The target is a cysteine hydrolase from Enterobacterales, possibly a single domain of it.

Target sequence: MNTKTIRTMSGAAATPSLNAKETAVIVVDIQYEYYAHDGETQPKMVIPDGMAVLNNSKKIVEFARKNHMPVFFVGHVGPADGPLFQEGGRNSAFHDDLLPNEGEAVIMKATPSSFVGTDLDAQLKAAGIKQLIVIGLMSHMCISSTARDAVPLGYAVLIPDDATATRDLESWDGSVVDHKTLHRSALSGVADVFAEITLTDRLLKMPVTA

Starting minibinder sequence: SLKRRIRRLRRELRRAKREIRRLARELKESGPNSPEIAEELRKASQEYYKIFRQLWKAKKALENQ

Here is the predicted structure of the unmutated complex.
């Protein structure tokens, strides 16, 4: 049985370096709906590995800023009276420990993909971006859908495994898929055609060209 | 009052969203070499998020009264 990805069978090689002028970091949905906090409206989807994702995302964003790669912050926003990511509420705010700098774009979305109904593609194209480093939450949902939309739009995608995570999720038969299994399965599925999977530490050691 | 501030911030937020959509449309129509429009769009997106945070903080302050 062949267990190689379709990308590998089609001749894709590991990305050797990052071109700073053509690479952007996309920070997806690192928001308080996924993190415990002391506010009155409690988050509904606390991510068990969420702090590890936050810490690794901070490292990647610092790396990008040091190397003059643009960083795009993407947030999910639902209706103000809806069940999740309420507009104007704490749970749709970005985590305080990782905020956009002045000059970094903020894209607010209402669906899983960062590209659907947003100006993200237009902004990336205007900036000459051809490669995306996609980090954040959740592996099986917004990370997966963003990567799957990015490739038909012409982008190469890198995903650091340890800068993404998810939560336990009920299956069709009433059983629970634990978050580590769901995470690995989601990224393996994306890796088959859409993305190269790496690790934060490997990414931070990659050569950066101007 | 906080209630009046929240209503004002909601109106400002809607206007900021419309400006982002207008600029995004303008960027698509102008083609790939429109750095001025792209910069305006980046500024508009940051203004939207600034208003968003002010609204969240105002709503939180009202809850604590």
């Amino acid at each position: 049985m062949n267990t190689k990805t379709i990308r590998t069978m089609s001749g894709a090689a590991a990305t050797p370096s990052l071109n700073a002028k053509e690479t952007a970091v996309i920070v997806v949905d690192i928001q308080y709906e996924y993190y415990a906090h002391d506010g009155e409206t409690q988050p509904k989807m606390v991510i068990p590995d969420g702090m590890a994702v936050l810490n690794n995302s901070k490292k990647i964003v610092e790396f990008a800023r040091k190397n003059h790669m643009p960083v795009f912050f993407v947030g999910h926003v639902g209706p103000a009276d809806g069940p999740l990511f309420q507009e104007g509420g704490r749970n749709s705010a970005f985590h305080d420990d990782l905020l956009p700098n002045e000059g970094e774009a903020v894209i607010m979305k209402a669906t899983p993909s960062s590209f659907v109904g947003t100006d993200l593609d237009a902004q990336l194209k205007a900036a000459g971006i051809k490669q995306l480093i996609v980090i954040g939450l959740m592996s099986h949902m917004c990370i997966s859908s963003t990567a799957r939309d990015a490739v038909p739009l012409g982008y190469a995608v890198l995903i650091p495994d340890d800068a993404t995570a998810t939560r336990d999720l009920e299956s069709w038969d009433g059983s629970v898929v634990d978050h580590k299994t769901l995470h690995r399965s989601a990224l393996s599925g994306v890796a088959d055609v859409f993305a190269e999977i790496t690790l934060t530490d490997r990414l931070l050691k990659m050569p950066v060209t101007a | 009052s906080l209630k009046r501030r929240i209503r004002r911030l909601r109106r400002e937020l809607r206007r900021a969203k419309r400006e982002i959509r207008r600029l995004a449309r303008e960027l698509k129509e102008s083609g790939p070499n429109s750095p001025e429009i792209a910069e305006e769009l980046r500024k508009a997106s940051q203004e939207y998020y600034k208003i968003f945070r002010q609204l969240w903080k105002a709503k939180k302050a009202l809850e604590n009264q």

All structures and binding changes here are computed predictions, not measurements.

The first candidate makes the change P32G, and the predicted verdict is neutral for binding. The binder's P32 sits in the loop between its two helices and only grazes the target's A126. The glycine variant cannot be placed reliably on the target, so its contacts are unknown. The starting design remains the template, the design on which each change is made and against which it is judged.

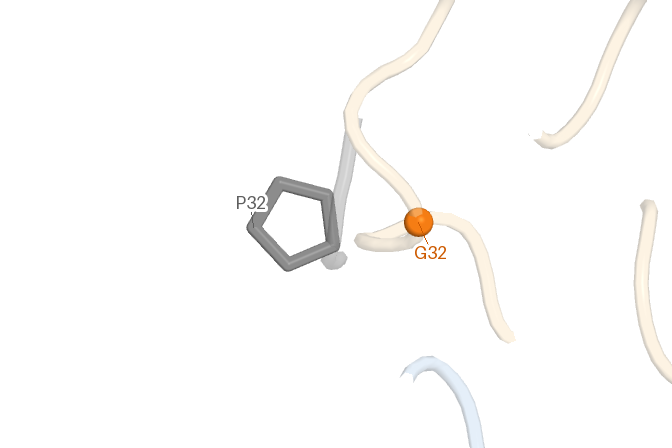
P32G laid onto the earlier pose, with no target residue near enough to draw; close-ups show old side chains in gray, new ones in orange and target residues in blue. Throughout, dashed lines are the polar contacts of just the one model drawn; only those that persist from model to model count as bonds in the text.

The P35K/L41V variant shows better predicted binding. Both positions lie in the binder's second helix. K35 brushes the target's A126, where proline made no steady contact, while the smaller V41 keeps leucine's contact with target Q123 and gives up D119. Neither change can be credited alone, and the pair enters the template.

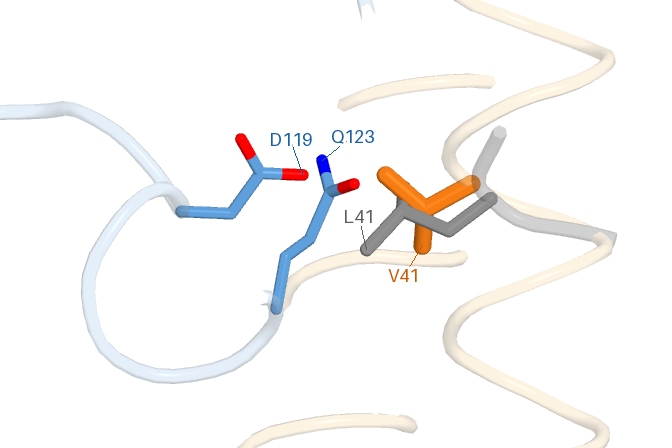
L41V beside target D119 and Q123.

R42Y is, by prediction, probably a much worse binder. R42, in the second helix, lies against the target's A105, and with tyrosine no dependable complex emerges. A stiff ring may fit poorly where a flexible, positive side chain sat beside an acidic target loop. R42 stays.

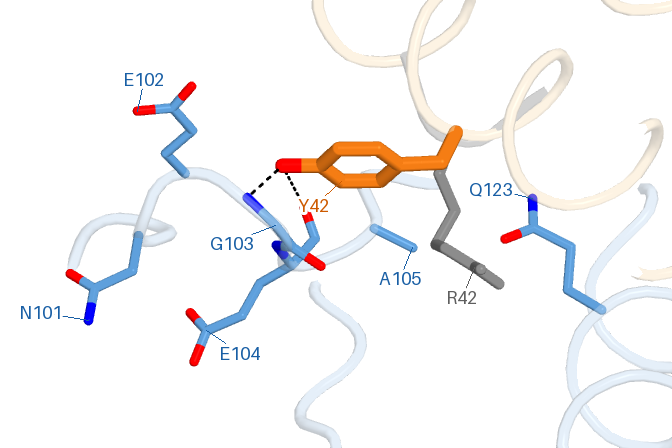
R42Y with target N101 through A105, and Q123.

Should A38G be adopted, the target is expected to be held more weakly. Either residue at this second-helix position only skims target A126, and the binder's L27 even gains contact with A126. The contacts do not explain the loss, though glycine may loosen the helix. The template keeps alanine.

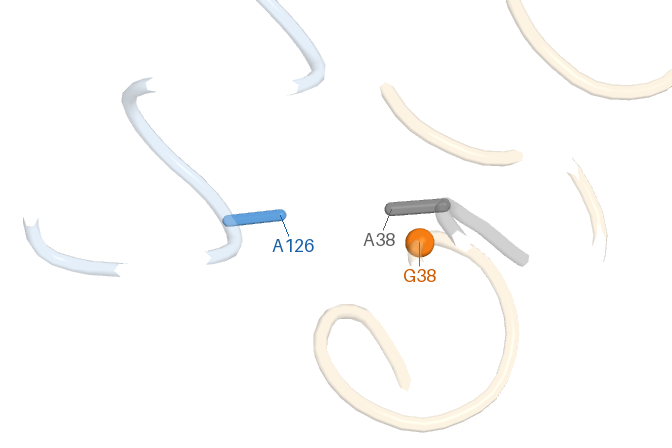
A38G near target A126.

For Y49I, the computed verdict is strongly destabilizing for binding. Y49, midway along the second helix, rests on the target's F94 and V106 and hydrogen-bonds to the F94 backbone. Isoleucine has neither the ring nor the hydroxyl, and the variant finds no convincing position on the target. It is dropped.

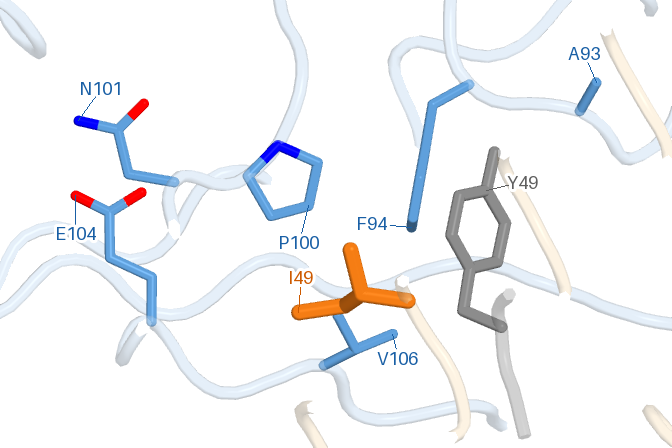
Y49I among target A93, F94, P100, N101, E104 and V106.

The Y49F variant shows far poorer predicted binding. Phenylalanine keeps the ring and removes only the hydroxyl, yet the binder's placement again becomes uncertain. Both replacements suggest that a hydrophobic side chain is not enough here, and that the hydrogen bond to the target's F94 backbone helps anchor the binder. Y49 stays.

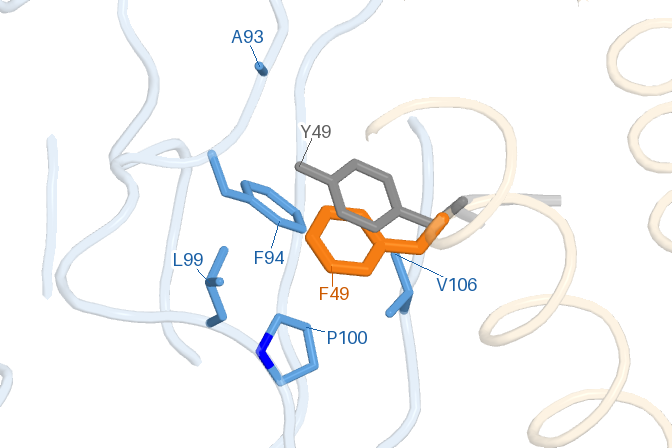
Y49F among target A93, F94, L99, P100 and V106.

W56M comes out of the model as probably a better binder. Methionine, late in the second helix, keeps tryptophan's contacts with the target's G89 and R90. Its backbone also hydrogen-bonds to that of target G88, and the binder's Y49 now reaches target M108. A slimmer, flexible side chain may let the helix settle more snugly against this glycine-rich loop. M56 joins the template.

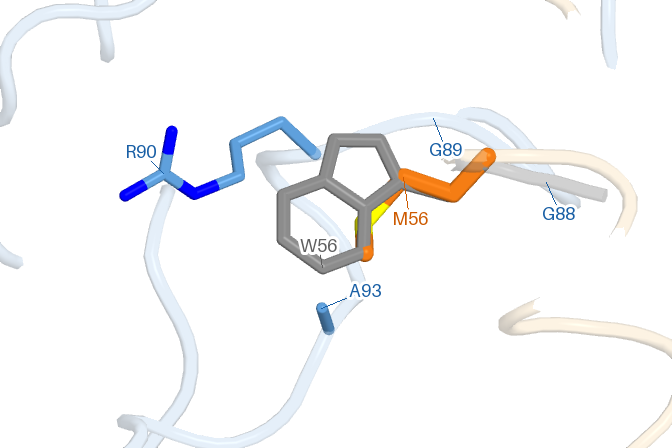
W56M against target G88, G89, R90 and A93.

Should P32G be adopted on this updated template, the predicted hold on the target is weaker. Glycine faintly touches target A122 and A126, where proline has no steady contact, but farther away the binder's Y49 loses target M108 and its M56 loses G89. A looser loop might shift the helices, although the same change was neutral earlier, so any cost seems to depend on context. P32 is retained.

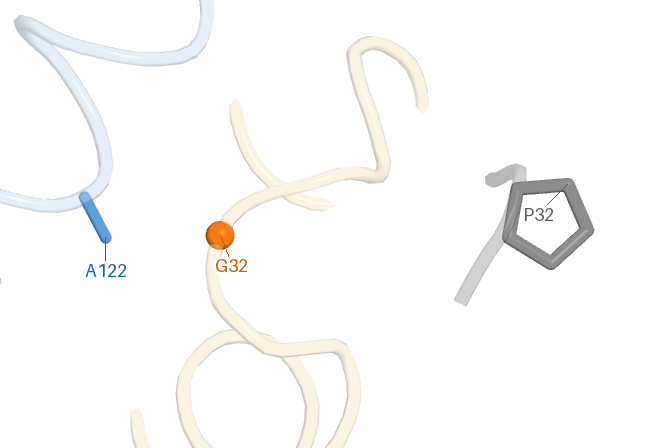
P32G near target A122, with the old binder laid onto the new pose.

With L13W/K35S, the predicted verdict is strongly destabilizing for binding. The binder's L13, in the first helix, leans on the target's E87, while its K35 is only at the fringe of A126. The variant has no trustworthy pose. Tryptophan may crowd the E87 loop, but its effect cannot be separated from that of the serine, and neither is kept.

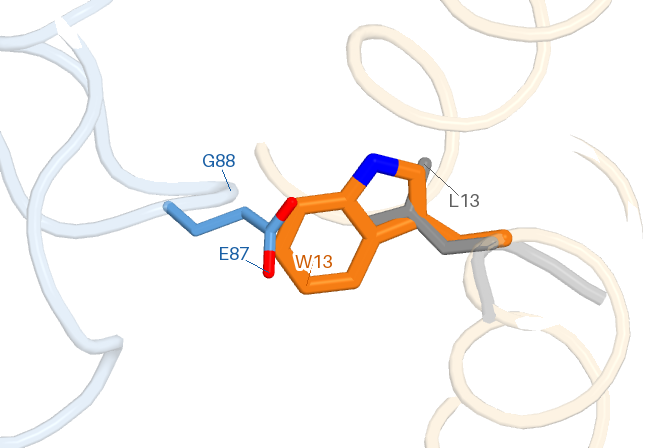
L13W by target E87 and G88, with the variant laid onto the earlier pose.

The A38T variant shows much poorer binding in the model. The binder's A38 lightly touches target Q123 and A126, and with threonine the complex cannot be modelled with confidence. Like glycine, threonine favors a helix less than alanine does, which could account for both results at this position. A38 stays.

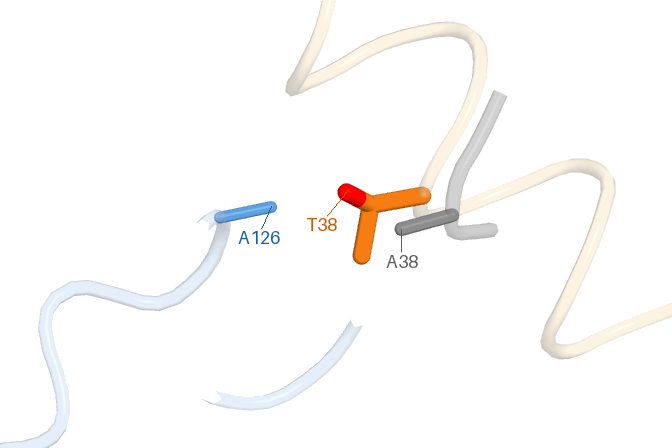
A38T near target A126.

K60E is predicted to be, in all likelihood, a far better binder. Near the end of the second helix, lysine holds a positive charge close to the target's positive R90. Glutamate replaces that pairing with a salt bridge. One change thus removes a repulsion and adds an attraction, which plausibly explains the size of the gain. E60 goes into the template.

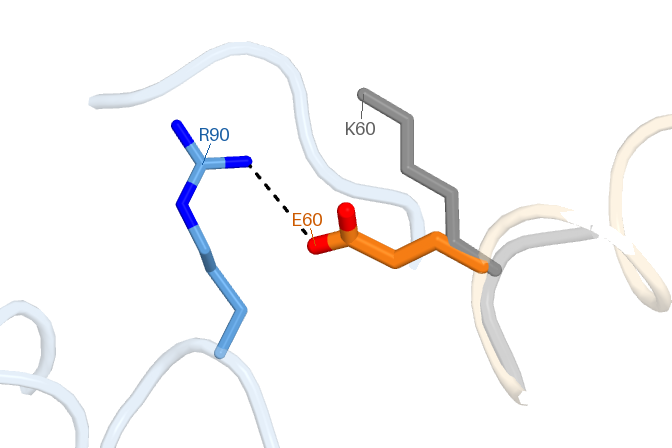
K60E facing target R90.

Should L27Y be adopted, the target is predicted to be held far more weakly. Leucine, in the first helix, lies across the target's A122 and Q123, whereas tyrosine keeps only A122. The binder's K35 and V41 gain contacts with target A126 and D119 respectively, but its A24 loses D119 and its S45 no longer nestles against V106. The larger ring appears to disturb how both helices sit. L27 is kept.

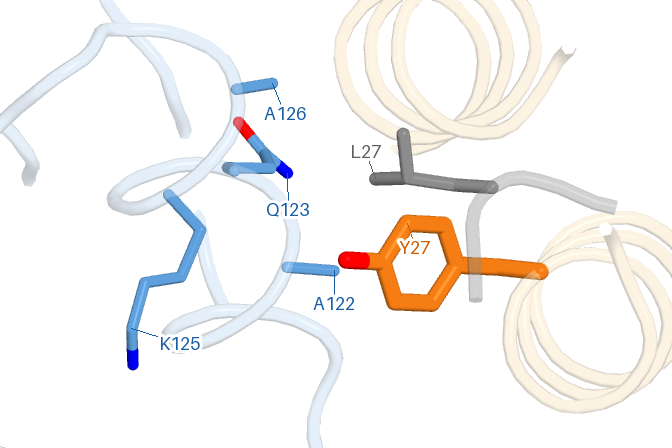
L27Y beside target A122, Q123, K125 and A126.

S45G/F52M, both in the second helix, draws a computed verdict of neutral for binding. Glycine gives up serine's hydrogen bond to the target's V106 backbone and hardly reaches that residue. Methionine keeps phenylalanine's contact with target E87 but trades G88, S92 and A93 for V77. The binder's V41 also gains target D119, while its Y49 loses M108. Gains and losses may cancel, so neither change is shown to be harmless alone. The template is unchanged.

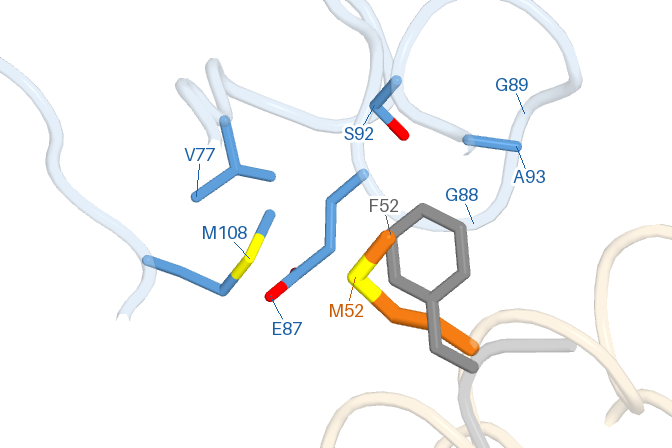
F52M among target V77, E87, G88, G89, S92, A93 and M108.

The L13E variant shows poorer predicted binding. Where leucine lies against the target's E87, glutamate brings a second negative charge, and the binder's L55 loses contact with neighboring G88. Repulsion from this loop is the likely cause. L13 stays.

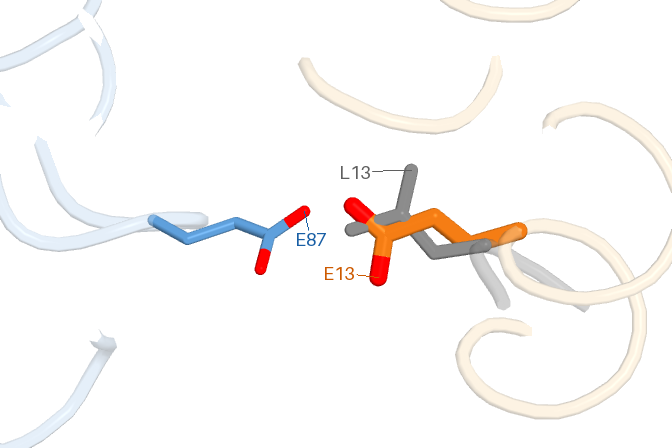
L13E next to target E87.

I20V/P32G is probably a worse binder, according to the model. Neither original residue has a steady target contact. V20, in the first helix, just reaches target D119, and G32 grazes K125 and A126. These slight contacts do not explain the loss. It agrees with the previous P32G result, but valine's share is unknown, and both changes are left out.

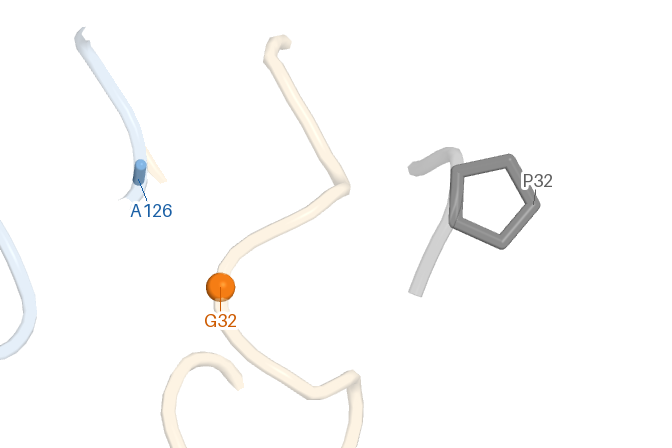
P32G near target A126, with the old binder laid onto the new pose.

Should A24G be adopted, the target is expected to be held about equally tightly. Alanine's methyl group, on the first helix, rests on the target's D119, and glycine leaves only a faint touch. That contact seems to contribute little. With nothing gained, the template keeps A24.

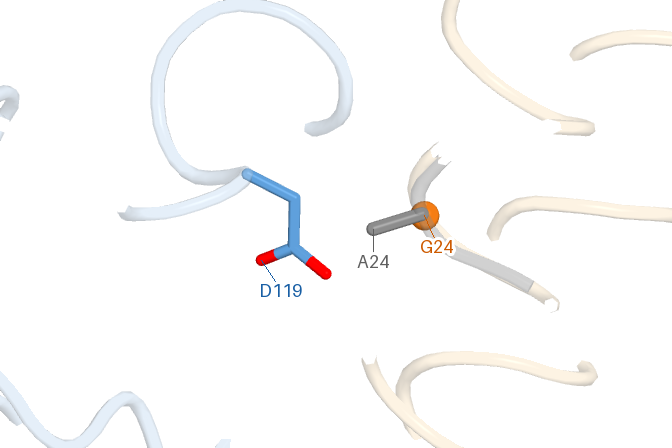
A24G beside target D119.

For R4E/K59Q, the predicted verdict is neutral for binding. Position 4, early in the first helix, makes no steady target contact with either charge. In the second helix, K59 skims target E87, G88 and G89, while glutamine hydrogen-bonds to the G88 backbone. The new bond brings the pair no clear benefit, perhaps because exposed polar groups are already well satisfied by water. Neither change is carried forward.

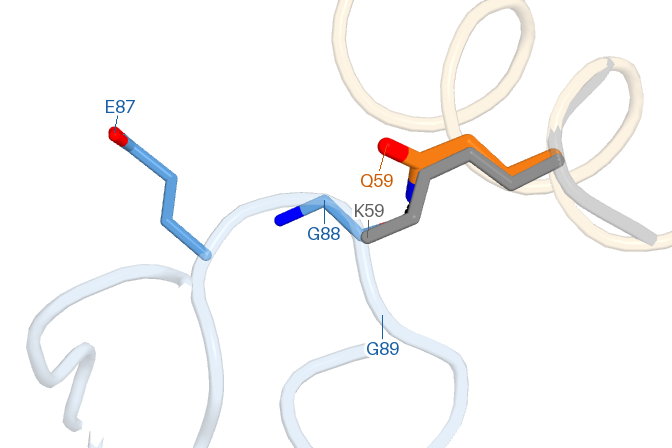
K59Q by target E87, G88 and G89.

The S34G/R53D variant shows poorer computed binding. Both positions are in the second helix, and serine and glycine alike only brush target A126. R53 forms a salt bridge with the target's D96, whereas aspartate makes no steady contact, and the binder's Y49 also loses target M108. The broken salt bridge is the more evident explanation, though glycine may contribute. The template keeps both original residues.

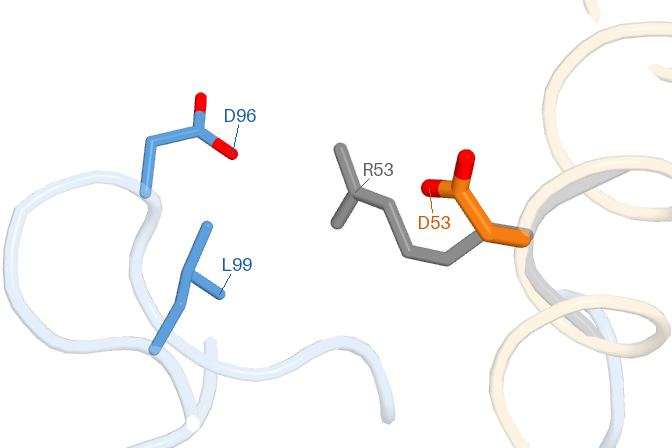
R53D near target D96 and L99.

The best design overall carries P35K/L41V/W56M/K60E. It is predicted to bind far better than the starting design, and its interface is modelled with confidence.

Final sequence: SLKRRIRRLRRELRRAKREIRRLARELKESGPNSKEIAEEVRKASQEYYKIFRQLMKAKEALENQ

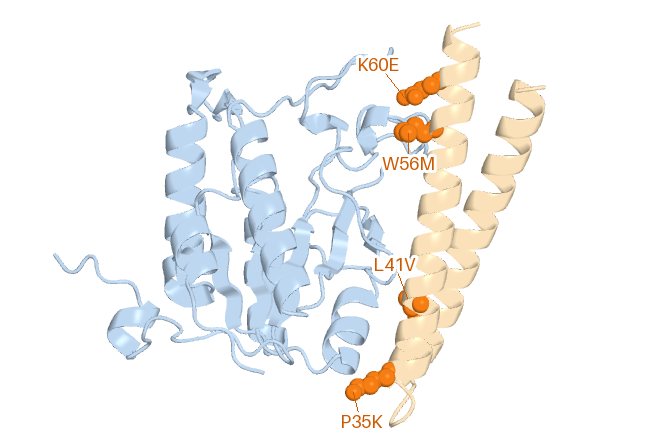
The final complex, with the target in pale blue, the binder in pale orange and side chains that differ from the start as orange spheres.

Against this target, the predictions favor a binder whose second helix carries most of the interface. Position 49 wants tyrosine, with its ring against target F94, V106 and M108 and its hydroxyl available to the F94 backbone. Position 60 wants a negative charge opposite target R90, and position 56 does better with flexible methionine than with tryptophan. Positive residues suit the target's acids, with binder R53 facing D96 and binder K17 facing E87, although neither is tested alone.

The favored design also keeps leucines at binder positions 13 and 27, arginine at 42, alanine at 38 and proline at 32, and includes K35 and V41 as a pair. Binder S45, Q46 and Y48 supply hydrogen bonds, and F52 and L55 cover the target's loop around G88, but their individual worth is not established. The predictions argue against like charges near target E87 or R90, aromatic rings at binder positions 27 and 42, glycine or threonine at 38, and losing the hydroxyl at 49.